Antibody variants against bacterial ribosomal protein bL17

One tyrosine stood out at this site, set in a helix, with antibody side chains gathered around it. It belonged to our target, bL17, a protein of the large subunit of the bacterial ribosome.

Here is the target sequence: MRHQKKKVTLDRKKAPREALLKNLTASVILYEKVKTTRAKAKAVQPLVEKMITLGKKGTLTARRELLSFLPTENPVKKIMEDLGKRYAGRTGGYTRIIKLGTRQGDAAEMVTIELV

The binder was an antibody Fv, whose heavy and light chains began as follows: VH: EVQLVQSGAEVKKPGESLKISCKGSGYSFALYIIGWVRQMPGKGLEWMGIIDAFAYVDRYSPSFQGQVTISADKSITTAYLQWSSLKASDTAMYYCARSDLDSILDYWGQGTLVTVSS VL: DIVMTQTPLSSPVTLGQPASISCRSSQSLVRYFGTRYLSWLQQRPGQPPRLLIYDASKRASGVPDRFSGSGAGTDFTLKISRVEAEDVGVYYCMQNLYYPLTFGGGTKVEIK

Modelled complex:
Amino acid sequence: MRHQKKKVTLDRKKAPREALLKNLTASVILYEKVKTTRAKAKAVQPLVEKMITLGKKGTLTARRELLSFLPTENPVKKIMEDLGKRYAGRTGGYTRIIKLGTRQGDAAEMVTIELV
Amino acid sequence: EVQLVQSGAEVKKPGESLKISCKGSGYSFALYIIGWVRQMPGKGLEWMGIIDAFAYVDRYSPSFQGQVTISADKSITTAYLQWSSLKASDTAMYYCARSDLDSILDYWGQGTLVTVSS
Amino acid sequence: DIVMTQTPLSSPVTLGQPASISCRSSQSLVRYFGTRYLSWLQQRPGQPPRLLIYDASKRASGVPDRFSGSGAGTDFTLKISRVEAEDVGVYYCMQNLYYPLTFGGGTKVEIK
């Protein structure tokens, strides 16, 4: 608990990869358009689509599954109250990834991931 | 421990630019949002807007849209509030606060007093 | 925008006696999941705001149990069961359902 020291790196703790991906999934649902690296977008795209598919079911079981995956309640609410209905007539392809070019510094390929 | 440390008090003249900062530490900066709140002297709290640096998203209260710029630098875990041209009516205390995706403001900075006078 | 209305504006209280603060929203802050999108903040003199209560009734970490929140729909209440000297300050309700986030006008709690 108590610490001795000051390290610059303590101010920049990295979140576990799983938590970041769950949070990014929630962000795509809430903001409907986010910017991220291509690698992260490809990782979250199937997760976002699965969440929307659950919302289309509209069942108590689907709601519980959404609550178990997503980190907060606002994205679950949006899926259950809006996105499920919005995509009722569509059987997939609820998202798209658009290339934006290379990020300065680490040369990561940046993209937008957005709801269709 | 979670901390939000803001830059120091500012005394400015109308028309000058200003950029104040809020540095977060003790948590994973990428998992949270930073919001800005104004408190005019003797008045209540006003939400100004947010920056989600990980998702590259900003949102503004309609009252502050076009009046300020909210930004962040992830590499130093710092959010910013910026004016291109201050007005005397911008005299206030400015707080940053950490928010989750449910918009719960769980930790607050110490505040930055901005005084704008001729 | 959701308008938040607090009463009273000022609540002078004798030490050790209860205080009760009301907050009313212009639309329901409860959704079909049961979550209540209402928070209470405390601002002591000369200090930044501090989260006391979220989800209408859940105490934030380190908040004493003499603080309690209740309510549903559009009507919410913060109670301090036994006011202590350190409880002096201004209390704000805040809705966290929709942007822009909005605050009540504040209630000043003071010792008489």

Every structure and every effect on binding here came from computation, and none from experiment. Residues are numbered sequentially along each chain, without an antibody numbering scheme.

In the starting model, heavy CDR-H2 lay over that tyrosine, target Tyr31, and a neighbouring strand. Heavy CDR-H1 touched the helix around target Leu20, heavy CDR-H3 met target Thr72 to Asn74, and light CDR-L1 faced a charged surface around target Lys77. Each mutant was made from the best design so far and compared with it.

1. We begin in CDR-H3, with heavy D102S. The aspartate had rested against target Thr72 and Glu73 and hydrogen-bonded to the backbone of target Glu73 and Asn74. This mutant was predicted to bind far more weakly than the starting design, and it was dropped. It gave no reliable pose, so its contacts were unknown. A carboxylate is a good partner for exposed backbone NH groups at the start of a helix, and the shorter, neutral serine probably could not fill that role.

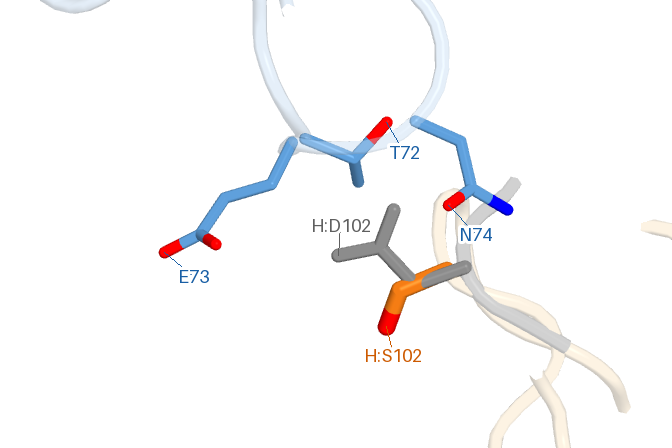
Heavy D102S laid onto the earlier design's pose near target Thr72, Glu73 and Asn74, with the old side chain gray, the new one orange and the target's residues blue. Each close-up shows one of several predicted models, with close polar atoms joined by dashes; a bond that most other predictions lack is treated as absent in the text.

2. This mutant combined heavy Y56D with light F33Y. Heavy Tyr56 had lain against target Lys35 and Met110 and hydrogen-bonded to target Arg103, while light Phe33 had touched target Arg63, Val76, Lys77 and Met80. Against the best design so far, predicted binding was weaker, and neither edit was kept. The model could not place the mutant with confidence. Losing a broad ring on the heavy chain or adding a hydroxyl on the light chain could each have hurt.

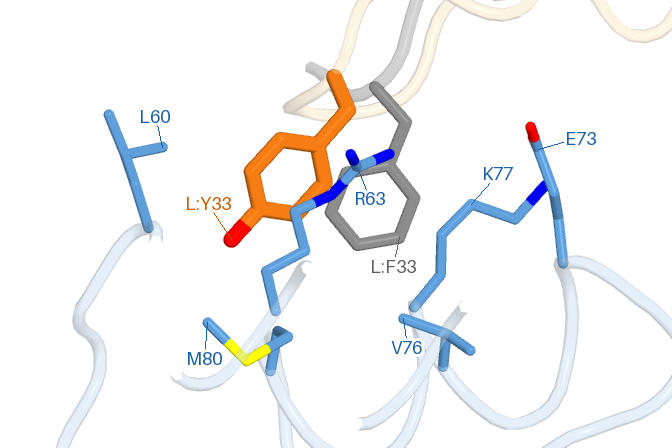
Light F33Y among target Leu60, Arg63, Glu73, Val76, Lys77 and Met80.

3. Heavy D102T put threonine in place of the aspartate that held the backbone of target Glu73 and Asn74. The computation marked this edit as strongly affinity-reducing, so the starting design stood. No trustworthy pose emerged. Threonine offers a hydroxyl and a methyl group, but like serine it lacks the charge that presumably suited this stretch of backbone.

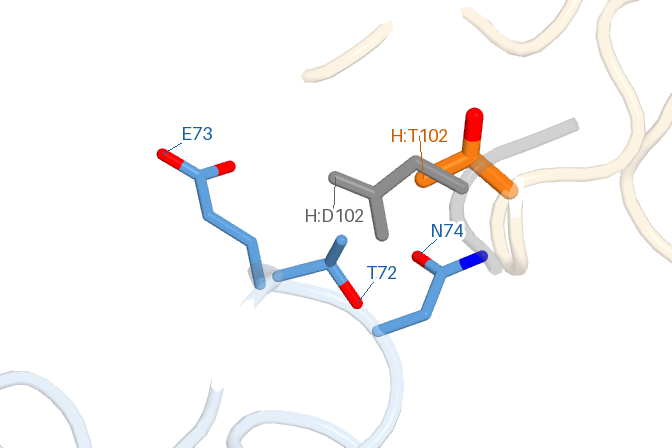
Heavy D102T beside target Thr72, Glu73 and Asn74.

4. Now consider heavy F54L, in CDR-H2, where the phenylalanine had touched target Leu20, Leu24 and Lys40. Modelling suggested better binding, and this mutant became the best design so far. The leucine kept both target leucines as neighbours and exchanged target Lys40 for Asn23. In the framework, heavy Lys74 traded one nearby positive charge for another, target Arg103 for Lys40. A smaller, branched side chain may simply have fitted this helix face better than a flat ring.

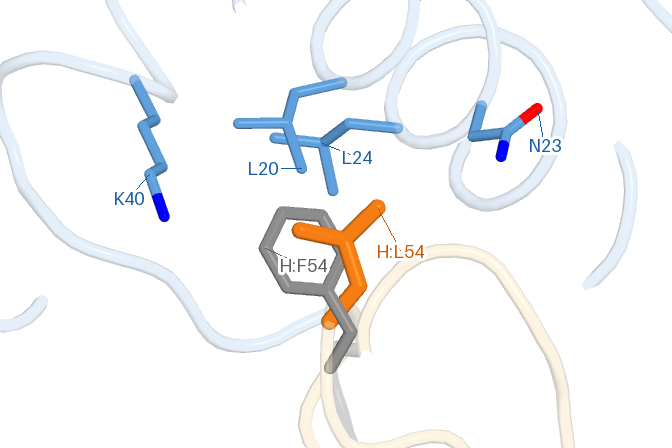
Heavy F54L with target Leu20, Asn23, Leu24 and Lys40.

5. In the same loop, heavy D52N changed an aspartate that had pressed against target Tyr31 and hydrogen-bonded to it. This variant was predicted to bind more tightly than the best design so far, and it was carried forward. The asparagine preserved both interactions with the tyrosine and added a hydrogen bond to target Ser27. An amide can donate hydrogen bonds as well as accept them, which likely suited these hydroxyls, and it costs less to remove from water than a carboxylate does.

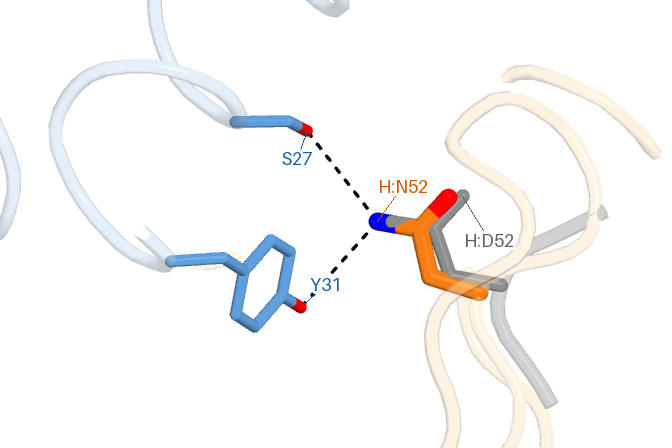
Heavy D52N with target Ser27 and Tyr31.

6. Heavy Y56E came together with light R31L. The tyrosine had contacted target Lys35, Met110 and Arg103, and the arginine had leaned on target Lys77. One would expect this mutant, from the computation, to bind far more weakly than the best design so far, and it was set aside. Its pose was uncertain. Both mutants with an acid at heavy position 56 fared badly despite the basic target residues nearby, which hinted that the ring mattered, although each carried a second edit.

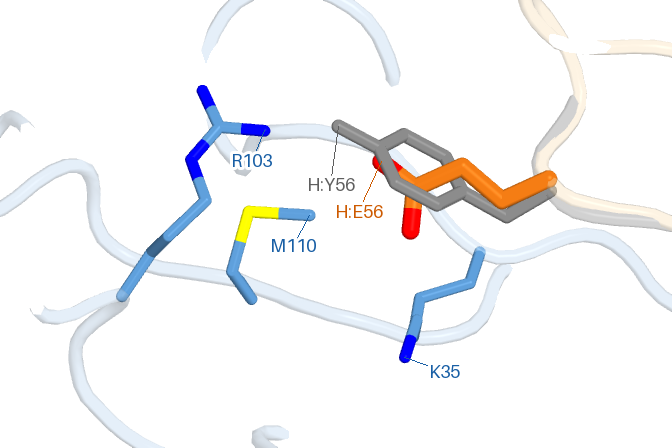
Heavy Y56E near target Lys35, Arg103 and Met110.

7. Heavy D102H took us back to CDR-H3. In the best design so far, the aspartate sat against target Thr72, Glu73 and Asn74, with a hydrogen bond to Thr72 in addition to its bonds to the target backbone. The histidine mutant was computed to bind much more weakly and was not kept. There was no dependable structure to inspect, but a bulky, mostly neutral ring would be a poor substitute for a compact anion.

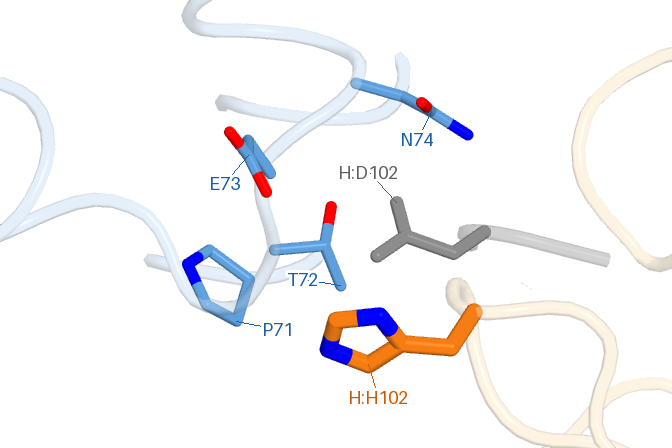
Heavy D102H alongside target Pro71, Thr72, Glu73 and Asn74.

8. Heavy D102E retained the charge and added a methylene to the side chain that had bonded to target Thr72, Glu73 and Asn74. Relative to the best design so far, modelled binding was far weaker, so the aspartate stayed. Again the pose was unresolved. Since glutamate fared badly along with serine, threonine and histidine, the position seemed to need both the carboxylate and the particular reach of aspartate.

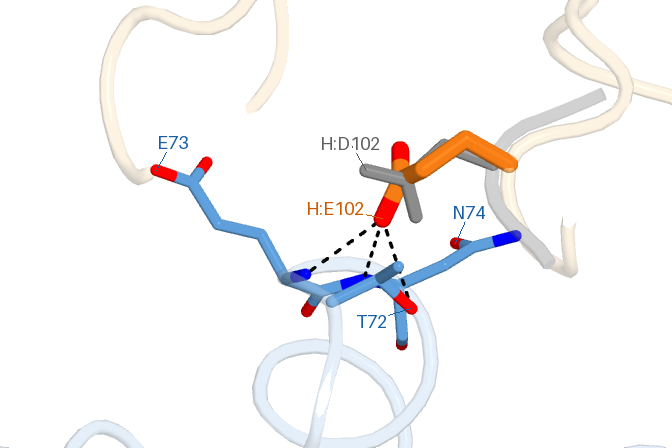
Heavy D102E next to target Thr72, Glu73 and Asn74.

9. In CDR-H1, heavy I33A shortened an isoleucine that had only grazed target Tyr31. The calculation suggested much poorer binding, and the edit was discarded. The mutant could not be placed reliably, and so slight a contact did not explain the result. Perhaps the isoleucine supported the neighbouring binding loops from within the antibody.

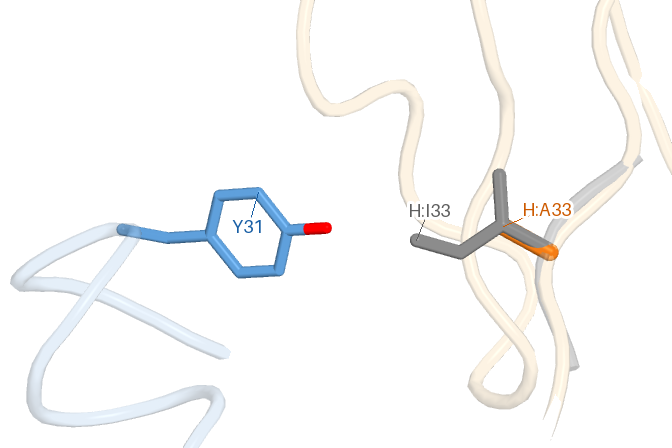
Heavy I33A laid onto the earlier design's pose, with target Tyr31.

10. Heavy R59Y was paired with light F33L. The arginine had just brushed target Tyr31, whereas the phenylalanine by now lay against target Arg63, Leu67, Glu73 and Val76. This variant was predicted to bind far less tightly than the best design so far and went no further. Heavy Tyr59 found no lasting contact, and light Leu33 retained only target Arg63. Light Tyr37 also switched its hydrogen bond from target Glu73 to Asn74. The thinner packing at light position 33 was a plausible cause, but the heavy edit could have contributed.

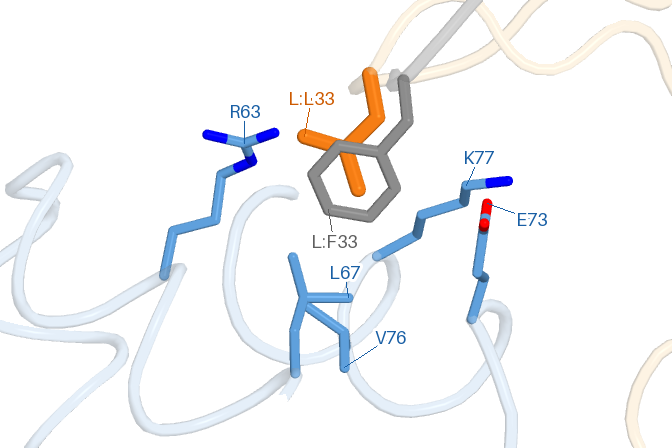
Light F33L among target Arg63, Leu67, Glu73, Val76 and Lys77.

11. Heavy F29Y added a hydroxyl to a CDR-H1 phenylalanine that had scarcely reached target Lys13. One would expect much weaker binding from this mutant, according to the model, so the phenylalanine remained. The tyrosine made no consistent contact with the target. Elsewhere, heavy Leu31 lost its packing against target Leu20 and its backbone hydrogen bond with target Asn23, and heavy Asn52 lost its bond to target Tyr31. This ring usually points into the antibody, where an extra hydroxyl might have displaced the loop.

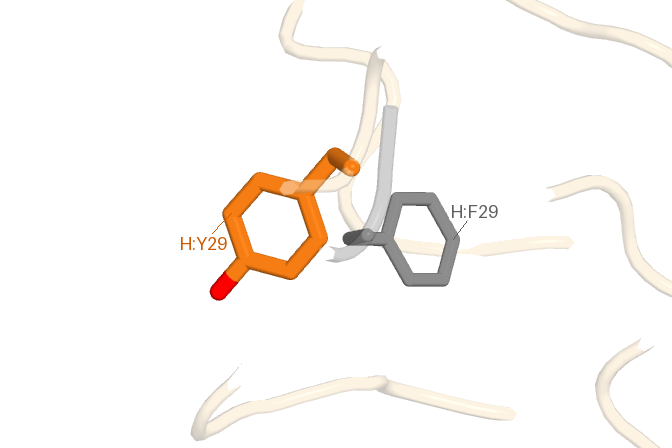
Heavy F29Y, with no target residue close enough to be drawn.

12. Light F33D placed an acid where the ring had met target Arg63, Leu67, Glu73 and Val76. This mutant too was set against the best design so far, was predicted to bind far more weakly, and was rejected. The aspartate gave up that packing and sat near the like charge of target Glu73. The hydrogen bond between light Tyr37 and target Glu73 disappeared, as did the backbone hydrogen bond linking heavy Leu101 and target Asn74. Here the edit stood alone, and lost nonpolar contact plus repulsion was the likely explanation.

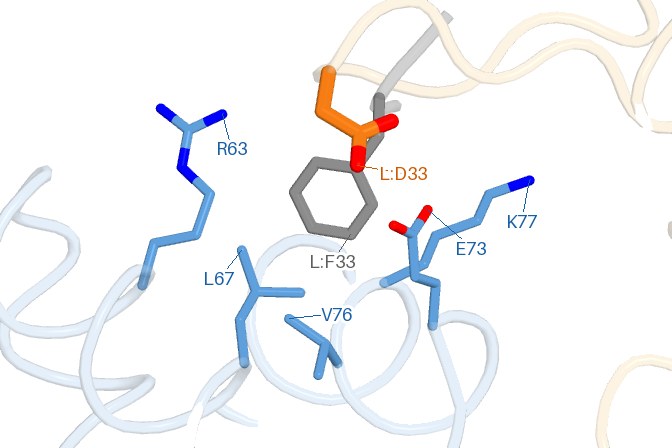
Light F33D with target Arg63, Leu67, Glu73, Val76 and Lys77.

13. Light R31S and light Y32K changed adjacent residues in CDR-L1. The arginine had touched target Lys77, and the tyrosine had spread across target Arg63, Lys77, Met80 and Glu81. Compared with the best design so far, predicted binding was stronger, and both edits were carried forward. Light Ser31 still touched target Lys77. Light Lys32 lay against target Glu81 and made a backbone hydrogen bond with it, though it also approached the like charge of target Lys85. Light Phe33 gained target Met80 while losing Leu67 and Glu73, light Tyr37 gained target Lys77, and heavy Leu101 lost its backbone bond with target Asn74. Moving a positive charge away from target Lys77 and toward Glu81 may have helped, but neither edit was tested alone.

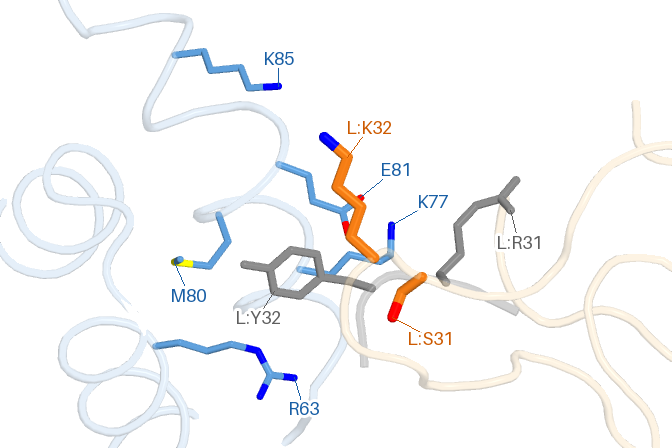
Light Y32K and R31S facing target Arg63, Lys77, Met80, Glu81 and Lys85.

14. Light Y37N replaced the tyrosine that now rested on target Lys77. The edit was computed to be roughly affinity-neutral, so the best design so far was unchanged. The asparagine had no stable target contact. Heavy Val57 lost target Val34, and light Lys32 lost its backbone bond with target Glu81. In return, heavy Ala55 gained contact with target Tyr31, and heavy Leu101 recovered its backbone bond with target Asn74. These shifts may have cancelled out.

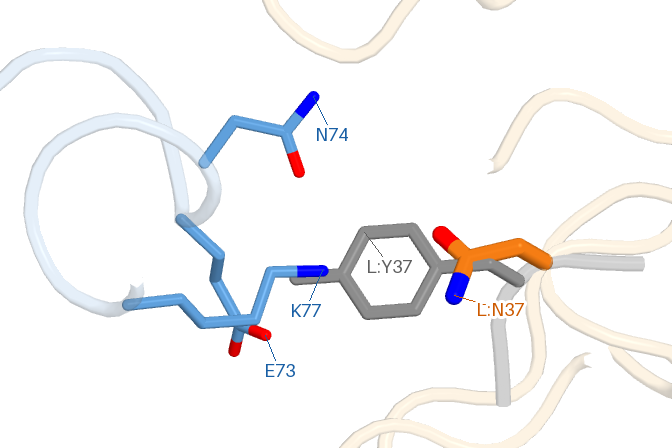
Light Y37N near target Glu73, Asn74 and Lys77.

15. Heavy A30V came with heavy D100L. The alanine had made only glancing contact with target Leu20, and the aspartate had sat against target Thr72. Modelling suggested far poorer binding, and neither edit was kept. Each new side chain touched the same target residue as before. However, heavy Leu101 moved from target Thr72 onto Ala26 and Tyr31, heavy Asp102 lost its hydrogen bond to target Thr72, and heavy Val57 lost target Val34. A shift in CDR-H3 seemed a reasonable explanation, although the two edits could not be separated.

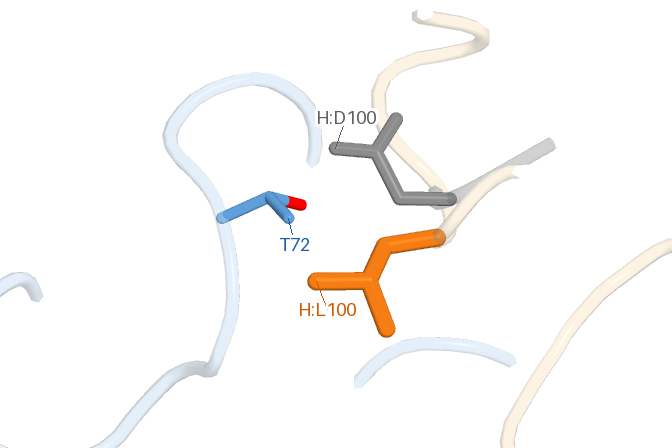
Heavy D100L beside target Thr72.

The best design overall was therefore mutant 13, carrying heavy F54L and D52N with light R31S and Y32K. It was predicted to bind far better than the start, and its interface was modelled with confidence.

Its sequences were: VH: EVQLVQSGAEVKKPGESLKISCKGSGYSFALYIIGWVRQMPGKGLEWMGIINALAYVDRYSPSFQGQVTISADKSITTAYLQWSSLKASDTAMYYCARSDLDSILDYWGQGTLVTVSS VL: DIVMTQTPLSSPVTLGQPASISCRSSQSLVSKFGTRYLSWLQQRPGQPPRLLIYDASKRASGVPDRFSGSGAGTDFTLKISRVEAEDVGVYYCMQNLYYPLTFGGGTKVEIK

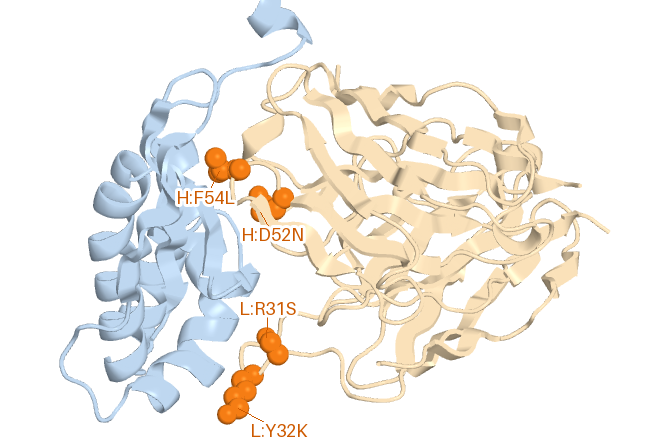
The whole final complex, with the target pale blue, the binder pale orange and the side chains that differ from the start shown as orange spheres.

So what did this target want from a binder? Most clearly, the predictions favored aspartate at heavy position 102, against the backbone of target Glu73 and Asn74. They preferred a neutral amide at heavy 52, between target Ser27 and Tyr31, and leucine over phenylalanine at heavy 54, against target Leu20 and Leu24. They favored keeping phenylalanine at light 33 and, on the evidence of paired edits only, tyrosine at heavy 56. Near target Lys77 and Glu81 they preferred light Ser31 and Lys32 together, while light 37 tolerated asparagine.

The predictions argued against replacing heavy Asp102, even with glutamate, and against putting an acid at light 33, beside target Glu73. They also argued against treating heavy Phe29 and Ile33 as free to change, since a residue that hardly meets the target may still hold the binding loops in place.